# Tuning a nanobody against an anti-sigma factor antagonist

The target was an anti-sigma factor antagonist from Pseudomonadota, and the binder was a nanobody.

Target sequence: MSIIATTKNGVFIAMPDGRLDTNTSPEAEQLIMAAIENGENKIVIDFSKTDYISSSGLRVILKTAKVLKPKNGKAALCNTNKQIHEVLEISGFLGVLKSFDSLDEAMTFVNS

Starting nanobody: EVQLVESGGGLVQAGGSLRLSCVASGIGVNLDFMAWYRQPPGNERDWVATILGDETLYADSVKGRFTVSRDNAKNTLYLQMNSLEPEDTATYYCWDIRKRIWGQGTLVTVSS

Co-folded model of the target and the binder:
């Protein structure tokens, strides 16, 4: 498994393990999209176990946010390492998505 | 090595339109993951737009007015700017996110 998912307090939490790249992004996308199709509208992507993200992984994050918008859902990111945070910042993702230092903060945001 | 050259800047009246071009040259040109930034006089560079594969992101200040696109056959990234406002006055830069390469910039001045 390249991604672990759980539901807590009404929030679907996806936690990629290791890399979110060309090889692992299809599984992550399928997992998140299936959750949204089954009615989840509060999504957190928790990077606490994620070492690396590629452009393929960034597309998963973007698709998640775009699919949730017409459903009045919310997505948030949390626990990014320095390299992942930098790529989110320089690519403009932090201008359109919230990223938090902890899972609890991200969960509070999507439940707000 | 990749080099980026912006063009298309100039003086335009408020409400007008401009199209900026960013031509990439050299070995390893790949426009899949690119951004536009702008630097207003006396200020820091601000993110404007990102293109990642078929997906686009825009800063709130330009959403609905600016469109990013690319023509891979010409190795060119575009920024179509409509309904320009004096606050859009800046030097505009294209940015290769993966290679961390800036262009030289092109000045856009919007007069009231």
């Amino acid at each position: 498994m390249s991604i672990i998912a759980t539901t807590k307090n009404g929030v679907f939490i996806a936690m990629p393990d290791g890399r979110l790249d060309t090889n692992t992004s299809p599984e992550a996308e399928q997992l998140i999209m299936a959750a949204i199709e089954n009615g989840e509208n509060k999504i957190v992507i928790d990077f606490s176990k994620t070492d690396y993200i590629s452009s393929s992984g960034l597309r998963v994050i973007l698709k998640t946010a775009k699919v949730l918008k017409p459903k009045n859902g919310k997505a948030a990111l949390c626990n990014t390492n320095k390299q992942i945070h930098e790529v989110l910042e320089i690519s403009g993702f932090l201008g359109v998505l919230k990223s938090f230092d902890s899972l609890d903060e991200a969960m509070t945001f999507v439940n707000s | 090595e990749v080099q980026l050259v912006e063009s298309g800047g100039g003086l335009v009246q408020a409400g007008g339109s401009l199209r900026l071009s960013c031509v990439a040259s050299g070995i390893g040109v790949n426009l899949d993951f690119m951004a536009w930034y702008r630097q207003p006089p006396g200020n820091e560079r601000d993110w404007v737009a990102t293109i990642l594969g078929d997906e686009t992101l825009y800063a709130d200040s330009v959403k609905g007015r600016f469109t990013v696109s690319r023509d891979n056959a010409k190795n060119t990234l575009y920024l179509q700017m409509n309904s320009l406002e004096p606050e859009d006055t800046a030097t505009y830069y294209c940015w290769d996110i993966r290679k961390r390469i800036w262009g030289q910039g092109t000045l856009v001045t919007v007069s009231s």

The site was mostly helical. The target's Leu58, Leu62, Ile90, Phe93 and Val96 offered hydrophobic surface, accompanied by positively charged Arg59 and Lys66 and negatively charged Glu86. The nanobody met it with all three CDR loops and part of its framework. Residues are numbered sequentially along each chain, not by an antibody scheme. All structures and outcomes here were computed, not measured.

## Trial 1: L52F+G53D+E55D

These CDR2 edits were predicted to boost binding. The binder's Phe52 kept leucine's contacts with the target's Leu58 and Arg59 and also reached Ser55 and Phe93. Where glycine had only grazed the target's Arg59, Asp53 formed a salt bridge, and the binder's Asp55 preserved the bridge to Lys66. Fuller packing and charge pairing may both have helped. All three edits entered the working design.

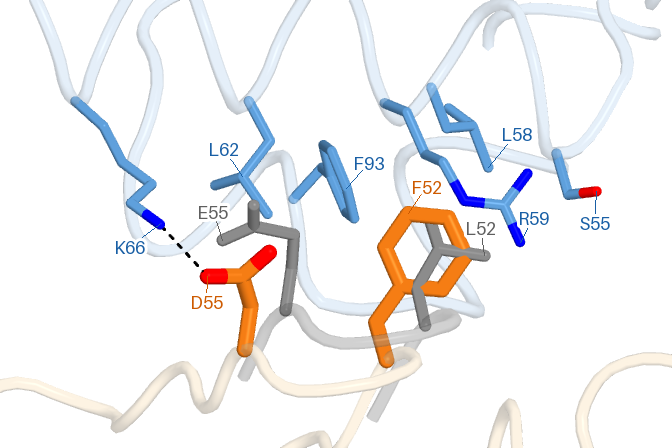
L52F and E55D near the target's Leu58, Arg59, Lys66 and Phe93, with old side chains gray, new ones orange and target residues blue. The close-ups each come from a single predicted structure, whose polar contacts are dashed; the description keeps to bonds found in a majority of the models.

## Trial 2: F52Y+R98Q+R100N

This variant was predicted to bind far more weakly than the working design. No reliable pose emerged, so its contacts were unknown. In CDR3, it replaced Arg98, which had hydrogen-bonded to the target's Ser55, and Arg100, which had paired with the target's Glu86. Neutral asparagine cannot form that salt bridge.

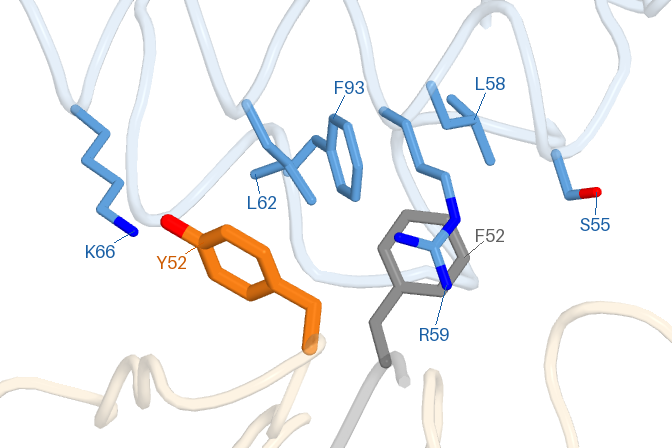
F52Y with the target's Ser55, Leu58, Arg59 and Phe93.

## Trial 3: F52L+D53G+L57F

Binding was predicted to diminish sharply. Reverting binder positions 52 and 53 gave up their packing against the target's Ser55 and Phe93 and the salt bridge to Arg59. The binder's new Phe57 reached the target's Leu62 and Lys66 but left Phe93, apparently a poor trade overall.

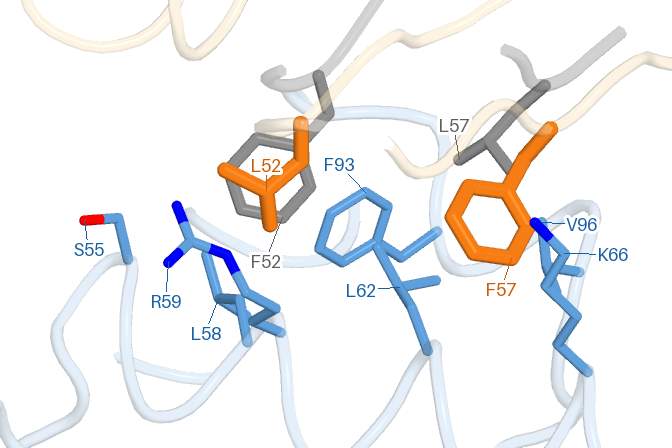
F52L and L57F with the target's Leu58, Arg59, Leu62, Phe93 and Val96.

## Trial 4: T50I+F52Y+W95I

The combination was predicted to impair binding severely, and the model could not place the nanobody with confidence. The binder's Thr50 had hydrogen-bonded to the backbone of the target's Ser91, which an isoleucine side chain cannot do. Its Trp95 had only brushed the target's Ile90. No single edit could be blamed.

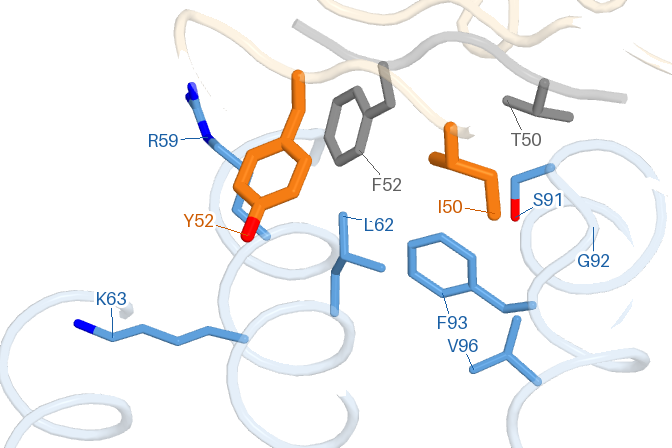
F52Y and T50I with the target's Arg59, Ser91, Gly92 and Phe93.

## Trial 5: I97T

This CDR3 edit was predicted to diminish binding. The binder's Ile97 had rested against the target's Ile90 and Ser91, whereas the smaller, more polar threonine kept only Ser91. The binder's Arg100 also lost its bridge to Glu86. Although the binder's Trp95 now touched Ile90, position 97 seemed to need a hydrophobic side chain.

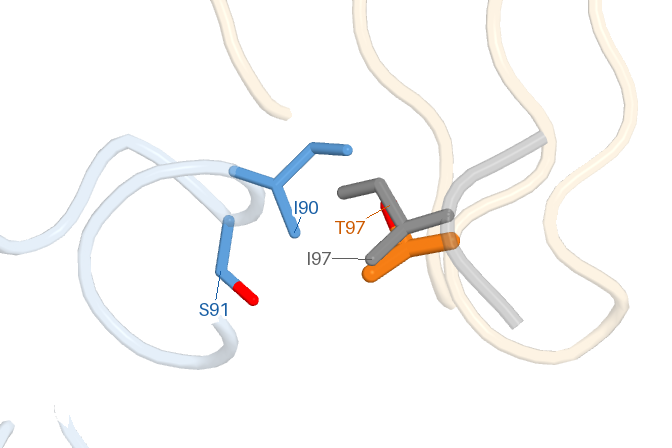
I97T beside the target's Ile90 and Ser91.

## Trial 6: F33D

Aspartate at this CDR1 position was predicted to impair binding greatly. The binder's Phe33 had packed against the target's Leu58 and Ser91. Asp33 exchanged that packing for a salt bridge to the target's Arg59, while the binder's Arg100 lost Glu86. A new charge pair was apparently no substitute for the ring.

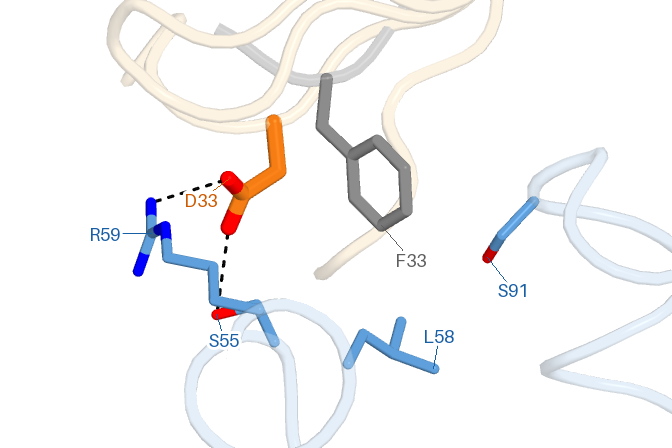
F33D with the target's Ser55, Leu58, Arg59 and Ser91.

## Trial 7: F33A+F52L+I97V

The nanobody was predicted to bind much more weakly, with no dependable pose. Each edit shrank a hydrophobic side chain, plausibly leaving too little to cover the target's Leu58, Ile90 and Phe93.

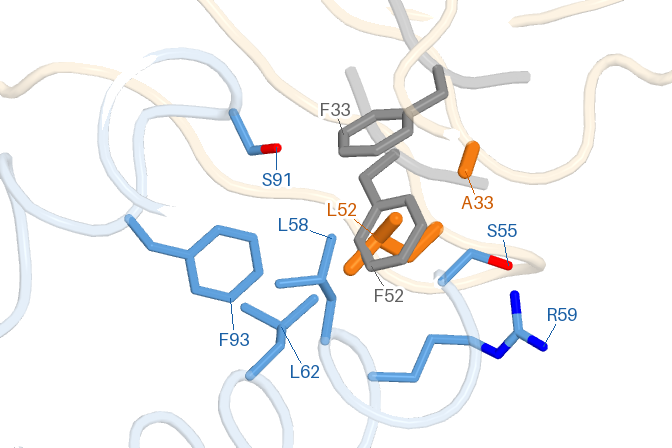
F52L and F33A with the target's Leu58, Ser91 and Phe93.

## Trial 8: F33M

Methionine was predicted to diminish binding steeply. The binder's Met33 touched the target's Ser55 instead of Leu58 and Ser91, and its Arg100 again lost Glu86. Since methionine is also nonpolar, the flat, rigid shape of phenylalanine probably mattered here.

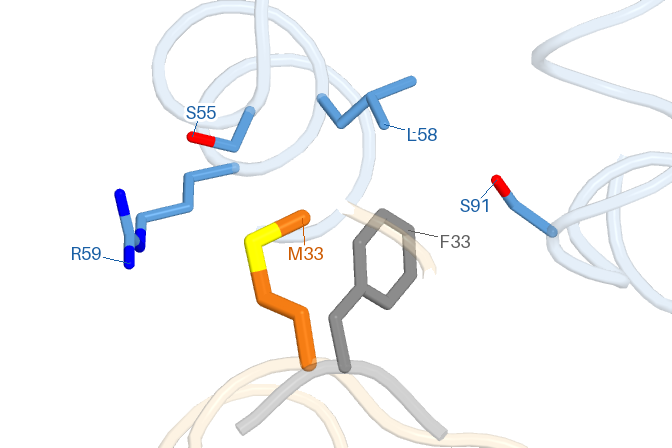
F33M with the target's Ser55, Leu58, Arg59 and Ser91.

## Trial 9: T50Q+F52Y+R100W

A large loss of binding was predicted, and the pose was uncertain. The edits lengthened the binder's hydrogen-bonding partner for the target's Ser91, added a hydroxyl to the ring beside Leu58 and removed the charge facing Glu86. Their effects could not be separated.

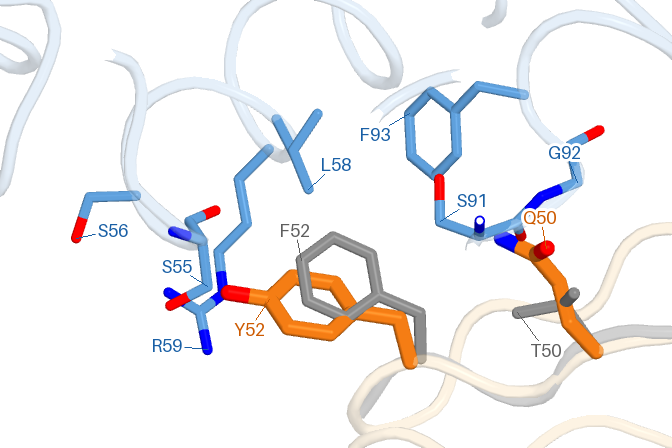
F52Y and T50Q, laid onto the working design's pose, near the target's Leu58, Ser91 and Phe93.

## Trial 10: F52W

This edit alone was predicted to impair binding severely. Without a trustworthy pose, the cause was unclear. The larger indole may have fitted poorly where the binder's Phe52 had lain against the target's Ser55, Leu58, Arg59 and Phe93.

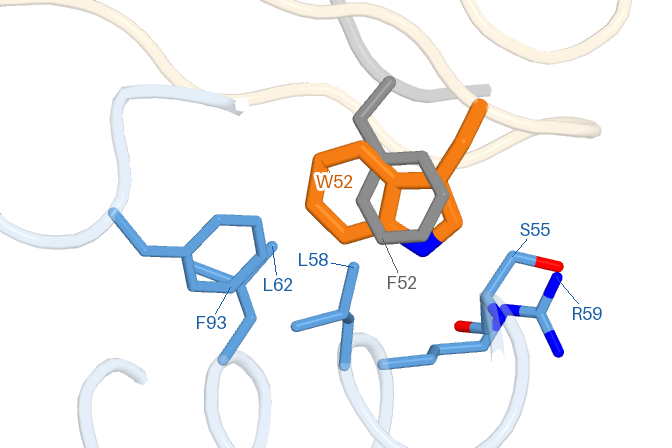
F52W with the target's Ser55, Leu58, Arg59 and Phe93.

## Trial 11: T50F+F52I+R100Y

These edits were predicted to diminish binding greatly and yielded no convincing pose. The binder gave up the hydroxyl that had bonded to the target's Ser91, the ring against Phe93 and the charge paired with Glu86. Any of these losses could have contributed.

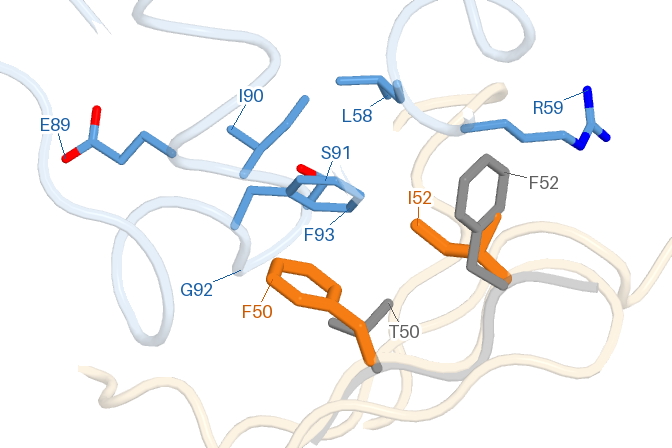
F52I and T50F, laid onto the working design's pose, near the target's Leu58, Ile90, Ser91 and Phe93.

## Trial 12: R98W

With tryptophan at this CDR3 position, the nanobody was predicted to bind more tightly. The binder's Arg98 had hydrogen-bonded to the target's Ser55 but sat near the similarly charged Arg59. Trp98 kept a hydrogen bond to Ser55 and packed against the target's Ser54, Ser55, Leu58 and Val87. The gain probably came from relieving repulsion and covering more surface. R98W joined the working design.

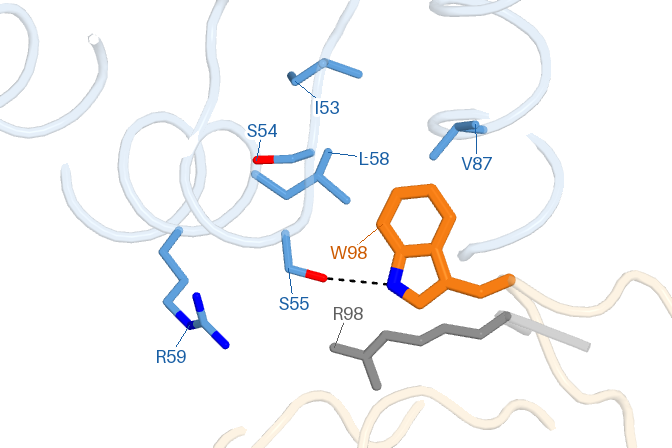
R98W with the target's Ser54, Ser55, Leu58, Arg59 and Val87.

## Trial 13: A35L+D55V+L57D

The variant was predicted to bind far more weakly than the updated working design, and its placement was unreliable. D55V removed the charge paired with the target's Lys66, and L57D put a charge where leucine had met the target's Phe93 and Val96. Both looked like chemical mismatches. A35L enlarged a CDR1 residue that had scarcely reached the target's Ile90.

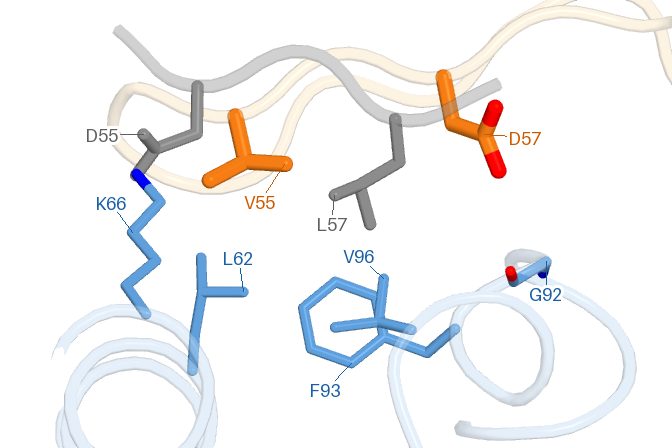
D55V and L57D with the target's Leu62, Lys66, Phe93 and Val96.

## Trial 14: F52Q

Glutamine was predicted to impair binding heavily, again without a credible pose. A flexible, polar side chain presumably could not replace the binder's ring against the target's Leu58 and Phe93.

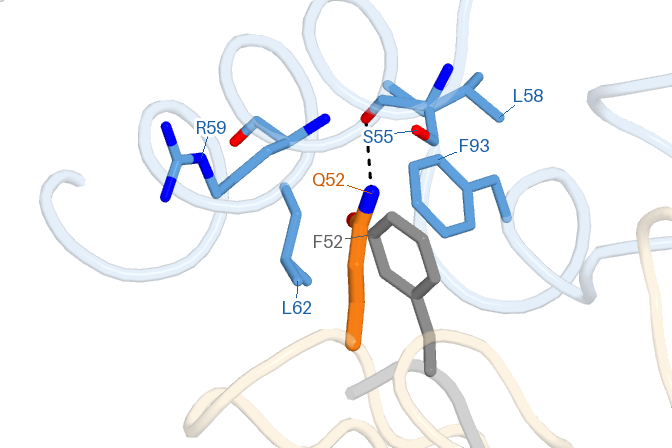
F52Q with the target's Ser55, Leu58, Arg59 and Phe93.

## Trial 15: F52W+W98Y+R100V

Together these were predicted to diminish binding markedly. The binder's Trp52 and Tyr98 made hydrogen bonds to the target's backbone, but neither packed against the target's Leu58 any longer. The binder's Val100 could not pair with Glu86, and its Asp55 switched from Lys66 to Arg59. The new hydrogen bonds seemingly failed to repay these losses.

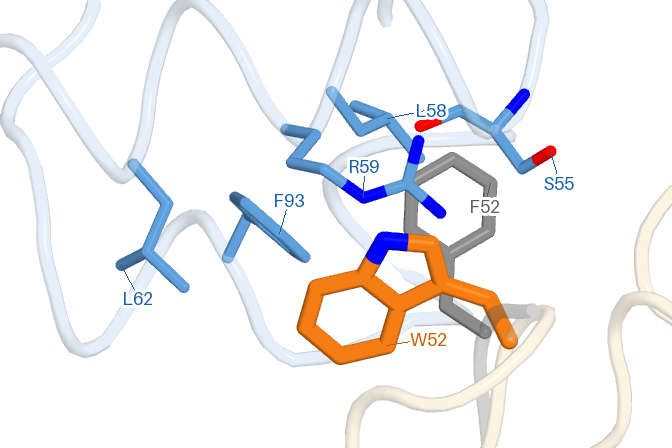
F52W, with the old binder laid onto the new pose, near the target's Ser55, Leu58, Leu62 and Phe93.

## Trial 16: F33W+F52W+W98Y

Much weaker binding was predicted, and no pose could be trusted. All three original binder rings had touched the target's Leu58. Keeping them aromatic was not enough, which suggested that their size and shape mattered.

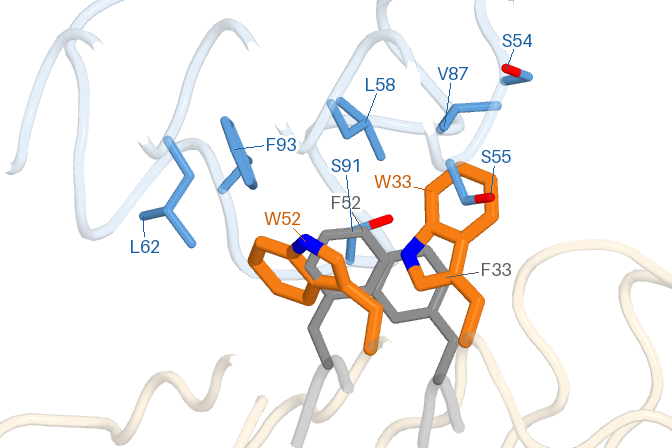
F52W and F33W with the target's Ser55, Leu58, Ser91 and Phe93.

## Trial 17: F52I+L57F+R100K

This set was predicted to impair binding substantially. The binder's Ile52 reached the target's Leu62 but lost Ser55 and Leu58, and its Phe57 kept only Val96. Despite retaining a positive charge, the binder's Lys100 made no stable contact, and its Trp98 lost the hydrogen bond to Ser55.

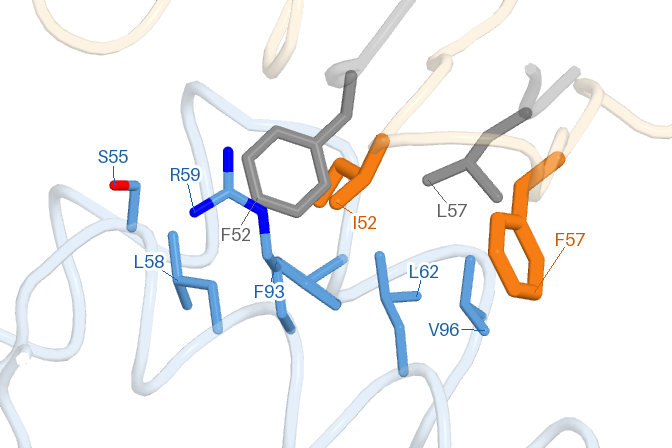
F52I and L57F with the target's Leu58, Arg59, Leu62, Phe93 and Val96.

## The final design

The best design came from trial 12 and carried L52F+G53D+E55D+R98W. It was predicted to bind more tightly than the starting nanobody, with moderate confidence in the modelled interface.

Final nanobody: EVQLVESGGGLVQAGGSLRLSCVASGIGVNLDFMAWYRQPPGNERDWVATIFDDDTLYADSVKGRFTVSRDNAKNTLYLQMNSLEPEDTATYYCWDIWKRIWGQGTLVTVSS

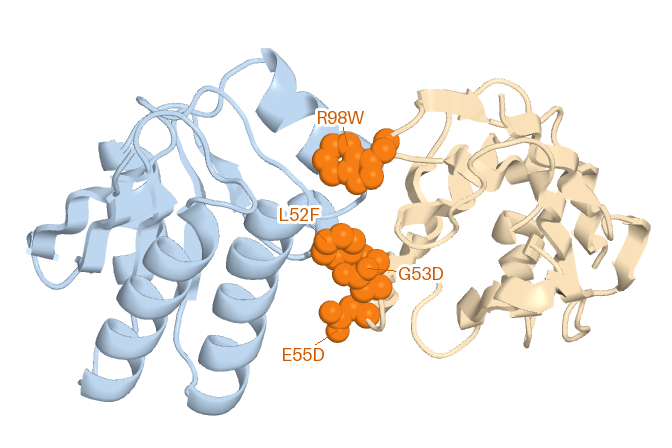
The final complex, with the target pale blue, the nanobody pale orange and side chains that differ from the start as orange spheres.

## What this target wants

The predictions favored three binder rings around the target's Leu58: Phe33, Phe52 and Trp98, the last also hydrogen-bonding to the target's Ser55. Beside them, the binder's hydrophobic Ile97 covered the target's Ile90, and its Leu57 covered Phe93 and Val96. The binder's Tyr37 and Thr50 hydrogen-bonded to the backbone of the target's Ile90 and Ser91.

The favored design also matched charges, pairing the binder's Asp53, Asp55 and Arg100 with the target's Arg59, Lys66 and Glu86, respectively. Those positions, like 50 and 57, changed only alongside others, so their individual importance remained uncertain.

The predictions argued against replacing the binder's Phe33 or Phe52, making its position 97 polar, or keeping a positive charge at 98 beside the target's Arg59. New salt bridges and hydrogen bonds did not rescue variants that gave up packing on the target's Leu58.